A histidine on a loop just past a short helix is the landmark of this site on the thiamine biosynthesis protein ThiS. The binder was an antibody Fv, and in the starting model its first and second heavy-chain loops met around that ring. All structures and binding effects described here were computed, and none was measured.

Target sequence: MTTITVNGEPHHSSTQPSVADLVEKILGVRIAPDGTLPDGTTLGIAVAVNSVVIPRADWGHEHLVDEDAVEIVSATQGG

Starting Fv: VH: EVQLQQSGAELVKPGASVKLSCTASGFTITGFLIHWVKQRPEQGLEWIGRIDAKYGLTKYDPKFQGKATITADTSSNSAYLQLSSLTSEDTAVYYCSRLRYRKLEDYWGQGTLVTVSA VL: DIQMTQSPSSLSASLGGKVTITCKASQDILGLAAWYQHKPGKGPRLLIHYGSKLQPGIPSRFSGSGSGRDYSFSISNLEPEDIATYYCLQHDDTWTFGGGTKLEIK

Folding the sequences together gives this model.
Amino acid sequence: MTTITVNGEPHHSSTQPSVADLVEKILGVRIAPDGTLPDGTTLGIAVAVNSVVIPRADWGHEHLVDEDAVEIVSATQGG
Amino acid sequence: EVQLQQSGAELVKPGASVKLSCTASGFTITGFLIHWVKQRPEQGLEWIGRIDAKYGLTKYDPKFQGKATITADTSSNSAYLQLSSLTSEDTAVYYCSRLRYRKLEDYWGQGTLVTVSA
Amino acid sequence: DIQMTQSPSSLSASLGGKVTITCKASQDILGLAAWYQHKPGKGPRLLIHYGSKLQPGIPSRFSGSGSGRDYSFSISNLEPEDIATYYCLQHDDTWTFGGGTKLEIK
């Protein structure tokens, strides 16, 4: 059982989830370990753990541990 | 001790193919992405692509689609870069690399020189 | 595709001096910028990650800063061993290297 916060709210997981596992759970969608959706596009979000952004490529290999503070942020549209 | 050991230098003819190896020790390749990078003196460093050996996933820079094929063999704990239809533009040093961003762990192989010469 | 525009392409500076190299990303890369040193006959060496974090064992005369699209890398108190080519890298999904900066010390 892993206990973390996501955008300040407590979340519990049965095992040490990867960042990819967490994103699937929070968004309710299936993704590849690198955040790719079934249609081949990428999610418009970023994920930080303890204030460090985790590269999308690493989402399937970066595992969360107790007391990690996760922030999920929407990508900013157009500049 | 983490190491990436690359295969030896290659001298090959135009139109041929070559397959380079990158063998990991001190870690299991299914736990990490393995990246391949091309280095030419006047063009600098270019990312070729990566492999996720755990999930069998590859991604390539568009410039290398059709030129490069990245594979892995988990039983030998190795990744491979195959280059096809070789031309003089493929003469370069090729590196494999593992970067684990959150842990500040950066490892590179020693590089493999490929020389394409008639 | 993310582009990394690195400036300048070459530098010449004196021992003990300071140089600054910049990279501009084509979009916000959220601090996922790294700086590498590359010397002939050796693999690239990571100096700075996450825009500003110094790798263990790298002298503090190397520094990085920046956010969003704009990143800087500096070397102070230049030493002969700093003769190398330096690259920025963005590494969110794919990797993109900047064009490199060849540093000479006169």

Numbering runs sequentially along each chain, with no antibody scheme. Residues marked heavy or light belong to the binder, and the rest to the target. The histidine is His61. Around it lay an acidic loop with Pro33 and Asp34, a mostly nonpolar stretch from Val52 to Pro55, the helix from Arg56 to Asp58, and Glu62. Each variant was built on the best design so far, which I call the template.

With light Leu30Phe and light Asp92Phe, the predicted association with the target seemed to deteriorate. In CDR-L1, Phe30 reached Ala46 and Ala75 as well as Val53, which the leucine had already touched. In CDR-L3, Phe92 still lay against Arg56 but gave up the aspartate's salt bridge to it and part of the hydrogen bonding to the helix backbone. Heavy Arg100 also lost its salt bridge to Glu62. The polar losses probably outweighed the extra packing.

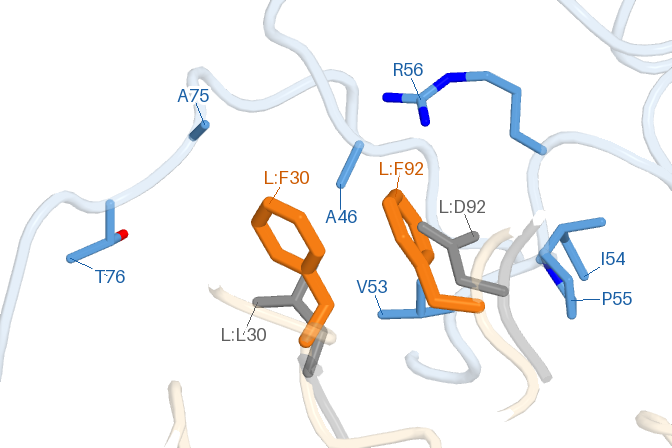
Light Leu30Phe and Asp92Phe near target Ala46, Val53, Arg56 and Ala75, with old side chains gray, new ones orange and target residues blue. The close-ups each come from a single predicted structure, whose polar contacts are dashed; the discussion ignores those that don't recur across predictions.

Predicted affinity following heavy Leu33Ile turned out higher. The leucine in CDR-H1 had rested against Ala57, whereas the isoleucine packed on His61. Branching closer to the backbone may have put nonpolar surface where the ring could use it. This variant became the template.

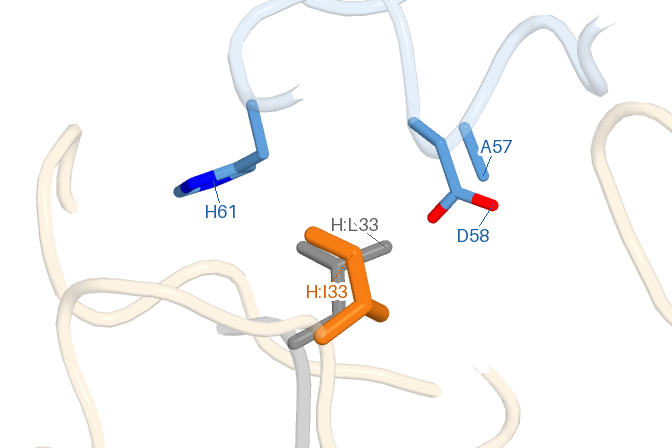
Heavy Leu33Ile with target Ala57, Asp58 and His61.

The pair heavy Arg50Leu and heavy Lys59Tyr fell far short of the template in the prediction, and the complex could not be modelled reliably. In the template's CDR-H2, Arg50 had paired with Asp34 and leaned on Ala57, while Lys59 hydrogen-bonded to Thr36. Removing both positive charges beside an acidic loop was a plausible cause, though their shares could not be separated.

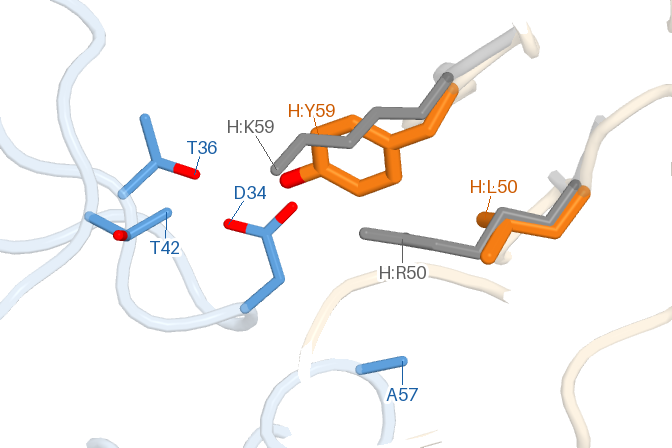
Heavy Arg50Leu and Lys59Tyr laid onto the template's pose, near target Asp34, Thr36 and Ala57.

Binding was evaluated for heavy Asp52Glu with light Asp92Asn, which hurt it badly in the model and left no trustworthy pose. Heavy Asp52 had hydrogen-bonded to and packed against His61, and light Asp92 had held Arg56. Glutamate keeps the charge but adds length, while asparagine keeps the size but drops the charge. Either could have upset a closely fitted polar contact.

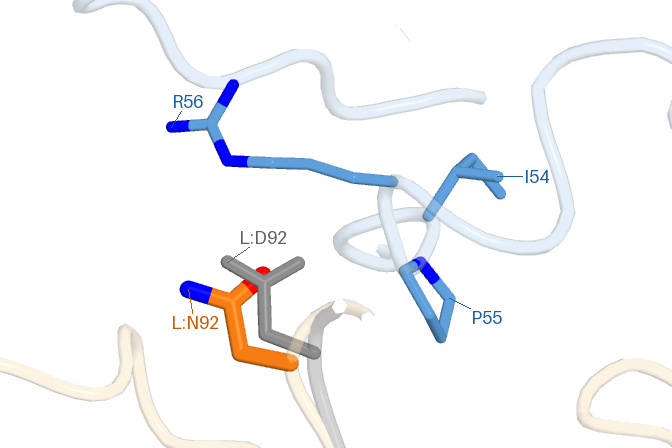
Light Asp92Asn laid onto the template's pose, beside target Ile54, Pro55 and Arg56.

With heavy Arg50Ser and heavy Tyr55Gly, the modelled association deteriorated sharply. Serine kept neither the salt bridge to Asp34 nor the contact with Ala57, and glycine left nothing where the tyrosine ring had covered Pro33 and Gly60. Heavy Lys54 also came away from His61, and heavy Leu57 from Pro33, suggesting that much of CDR-H2 had loosened.

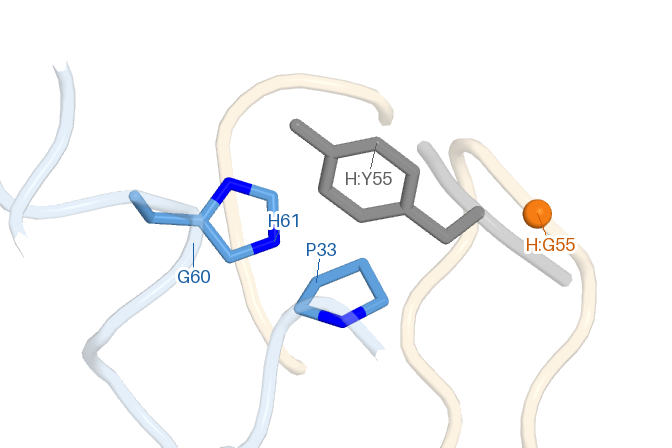
Heavy Tyr55Gly with target Pro33, Gly60 and His61.

Computed affinity following light Leu32Ile and light Tyr50Arg was essentially unchanged. Isoleucine covered Val53 and Pro55 just as leucine had. Arginine in CDR-L2 still lay against Val52, perhaps through its long aliphatic stem, but lost the tyrosine's packing and backbone hydrogen bond at Val53. That loss carried no evident net cost, and the template stayed.

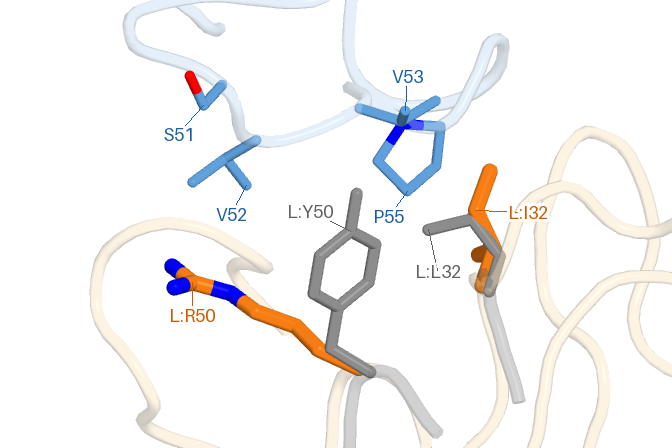
Light Leu32Ile and Tyr50Arg along target Val52, Val53 and Pro55.

The combination of heavy Leu99Asn and light Asp93Gly was predicted to underperform the template by a wide margin, with no dependable placement on the target. Heavy Leu99 in CDR-H3 had only grazed Asp58. Light Asp93 had sat close to the like charge of Asp34, but it had also packed on Arg56. Any relief of repulsion may have been outweighed by lost packing, a floppier CDR-L3 or a polar group replacing the leucine.

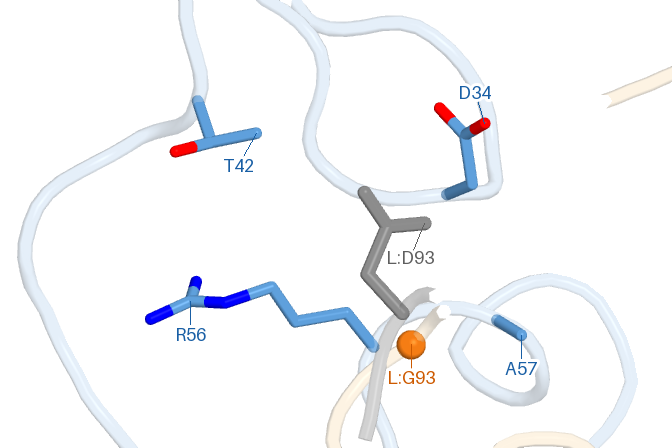
Light Asp93Gly laid onto the template's pose, near target Asp34, Thr42, Arg56 and Ala57.

Testing heavy Leu99Met with light His91Thr showed that the pair hurt predicted binding. Methionine skimmed Asp58 as leucine had, and threonine in CDR-L3 remained as marginal to Pro55 as histidine had been. The contacts did not explain the decline.

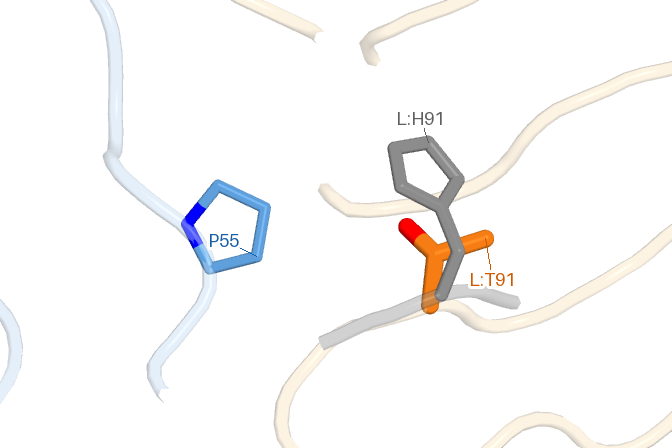
Light His91Thr beside target Pro55.

With heavy Asp52Thr and light Asp92Glu, the computed association seemed far weaker, and no convincing pose emerged. This time the partner of His61 lost its charge and the partner of Arg56 grew longer, the reverse of the earlier attempt at these positions. Both results fitted a need for aspartate's short reach and charge at one or both sites.

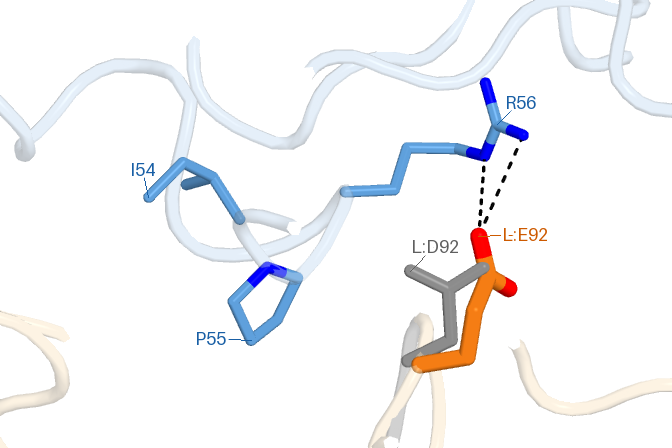
Light Asp92Glu with target Ile54, Pro55 and Arg56.

Predicted affinity following heavy Thr30Ile and heavy Gly31Val came out lower. Position 30 still only brushed His61, and position 31 kept its backbone hydrogen bond to it. The added bulk bought no new contact. Valine might have strained this part of CDR-H1, but the contacts themselves offered no explanation.

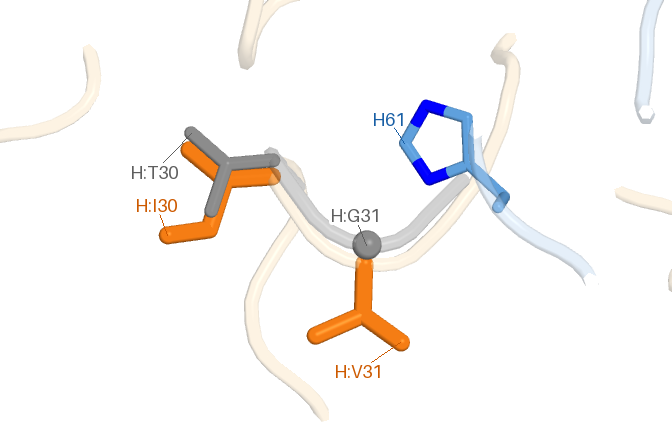
Heavy Thr30Ile and Gly31Val next to target His61.

The variant with heavy Arg50Phe and light Asp92His stood far below the template in the prediction, and its position on the target was uncertain. Phenylalanine could not replace the arginine's salt bridge to Asp34, nor histidine the aspartate's to Arg56. Losing oppositely oriented charge pairs on both chains probably left too little to fix the Fv in place.

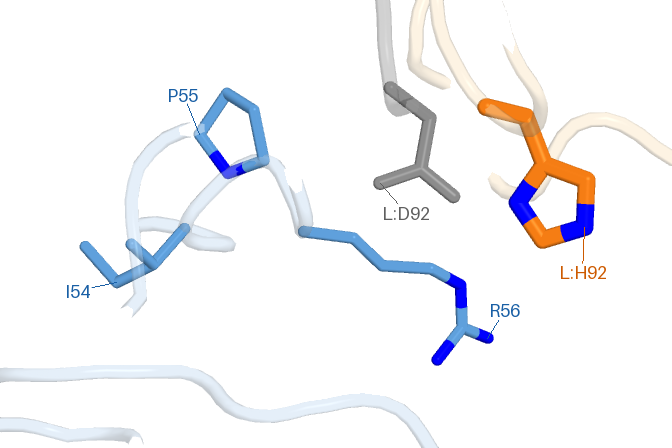
Light Asp92His laid onto the template's pose, by target Ile54, Pro55 and Arg56.

Binding was next computed for heavy Phe32Tyr with light His91Ile, which helped it. Heavy Tyr32 stayed at the fringe of His61, but light Ile91 packed on Pro55, which the histidine had hardly reached. A nonpolar side chain suits a proline ring, and threonine had not made this contact. Elsewhere, heavy Tyr55 gained a hydrogen bond to the Gly60 backbone, and heavy Arg102 picked up Val52 while losing its salt bridge to Asp68. Neither change could be credited alone, and both entered the template.

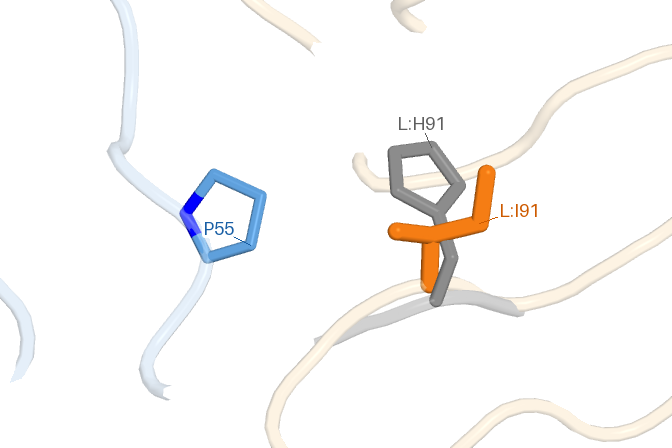
Light His91Ile with target Pro55.

With heavy Gly31Leu and light Leu30Phe, the predicted association seemed to hold. Heavy Leu31 preserved the backbone bond to His61, so that bond did not require glycine. Light Phe30 turned glancing contacts into packing on Ala46, Val53 and Ala75, but heavy Ile33 slipped off His61. Gain and loss may have cancelled, and the template was kept.

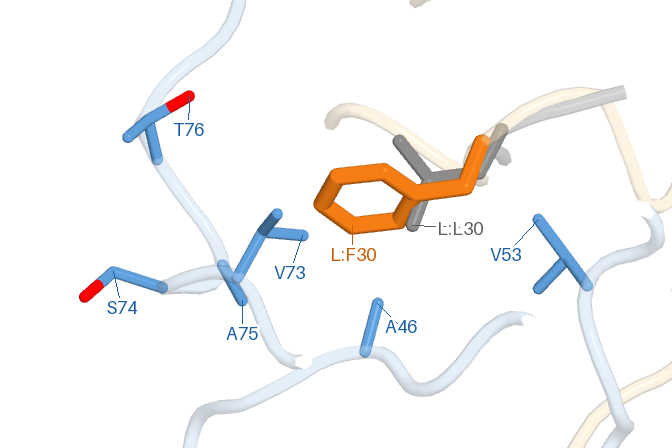
Light Leu30Phe among target Ala46, Val53 and Ala75.

Modelled affinity following heavy Thr30Phe and light Tyr50Glu turned out lower. Heavy Phe30 made no more of His61 than threonine had. Light Glu50 scarcely met Val52 and lost the hydrogen bond to the Val53 backbone. Heavy Lys59 lost a salt bridge to Asp34, heavy Arg102 shifted from Val52 to Val49, and light Asp93 gained contact with Thr42. Since arginine had been tolerated at light 50, a shorter, acidic side chain may simply have covered the valines poorly.

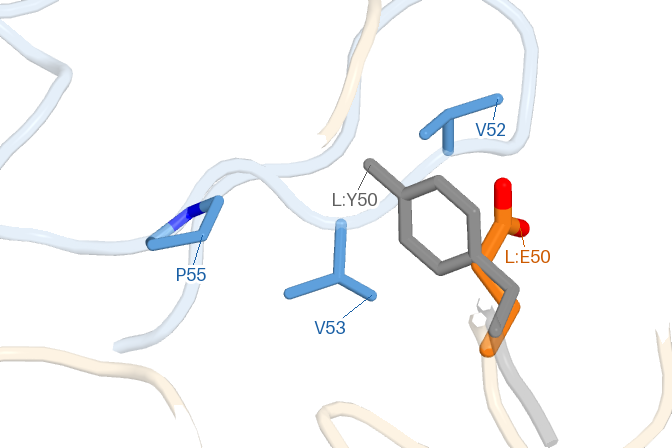
Light Tyr50Glu near target Val52, Val53 and Pro55.

The pairing of heavy Thr30Ser and light Leu30Phe roughly matched the template in the prediction and was not kept. Serine remained peripheral to His61. The phenylalanine again spread over Ala46, Val53 and Ala75, and again heavy Ile33 lost His61, while heavy Arg102 traded Val52 for Val49. These repeated ties suggested that light Asp92Phe had been the costly part of the first variant.

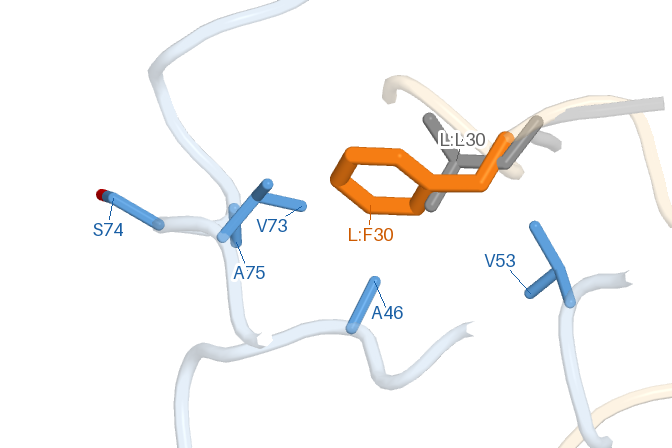
Light Leu30Phe against target Ala46, Val53 and Ala75.

Evaluation of heavy Leu104Gly with light Ala33Leu showed that the pair helped predicted binding. Neither position, in CDR-H3 and CDR-L1 respectively, touched the target consistently before or after, so direct contacts could not account for the gain. Altered packing within the Fv may have seated the neighboring loops better. Both changes were carried into the template.

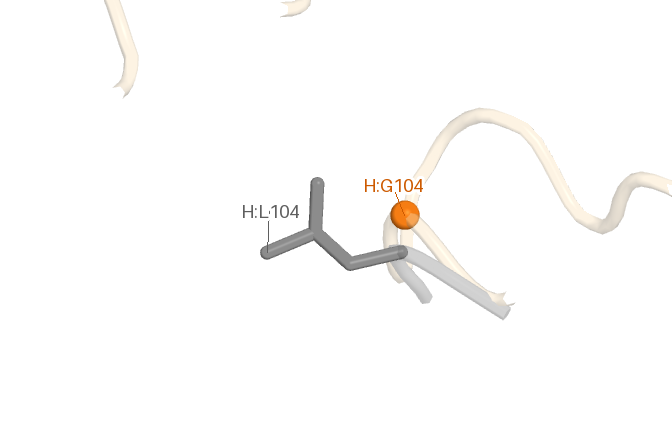
Heavy Leu104Gly, with no target residue close enough to be drawn.

With heavy Tyr32His, the computed association appeared to hold steady. Either ring made only passing contact with His61, which fitted a position at the edge of the interface. The template kept its tyrosine.

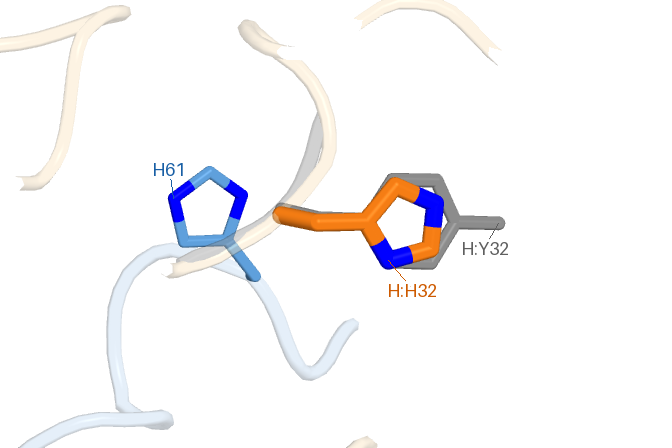
Heavy Tyr32His beside target His61.

The best design overall therefore carried heavy Phe32Tyr, Leu33Ile and Leu104Gly together with light Ala33Leu and His91Ile. It was predicted to bind far better than the start, with a confidently modelled interface.

Final Fv: VH: EVQLQQSGAELVKPGASVKLSCTASGFTITGYIIHWVKQRPEQGLEWIGRIDAKYGLTKYDPKFQGKATITADTSSNSAYLQLSSLTSEDTAVYYCSRLRYRKGEDYWGQGTLVTVSA VL: DIQMTQSPSSLSASLGGKVTITCKASQDILGLLAWYQHKPGKGPRLLIHYGSKLQPGIPSRFSGSGSGRDYSFSISNLEPEDIATYYCLQIDDTWTFGGGTKLEIK

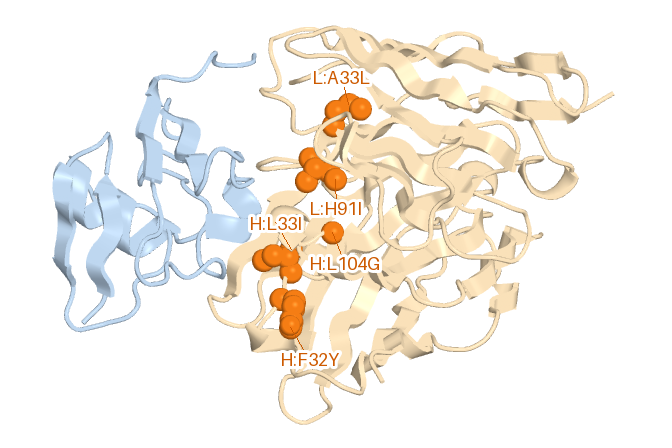
The whole final complex, with the target pale blue, the binder pale orange and the side chains that differ from the start as orange spheres.

For this target, the predictions favored keeping the charged contacts intact and refining the nonpolar fit around them. That meant aspartate at light 92 for Arg56 and the helix backbone, aspartate at heavy 52 for His61, and arginine at heavy 50, backed by heavy Lys59, for Asp34. Every variant that altered one of these did worse, although always with a second change present. In the final model, heavy Arg102 supplied a further positive charge against Glu62.

Among the packing positions, isoleucine at heavy 33, against His61, was the only gain traced to a single change. The favored design also had an aromatic ring at heavy 55 over Pro33 and Gly60, isoleucine at light 91 on Pro55, and an aliphatic side chain at light 32 over Val53 and Pro55. Light 50 appeared to want enough reach to cover Val52, as tyrosine and arginine had. Away from the contact surface, heavy Gly104 and light Leu33 were favored as a pair.

The predictions argued against neutralizing or lengthening the aspartates facing Arg56 and His61, stripping positive charge from beside Asp34, cutting heavy Tyr55 or light Asp93 back to glycine, replacing heavy Leu99, and putting glutamate next to the valines, all on evidence from paired changes. Extra bulk at heavy 30, heavy 31 or light 30 brought no predicted gain, even where it enlarged the contact.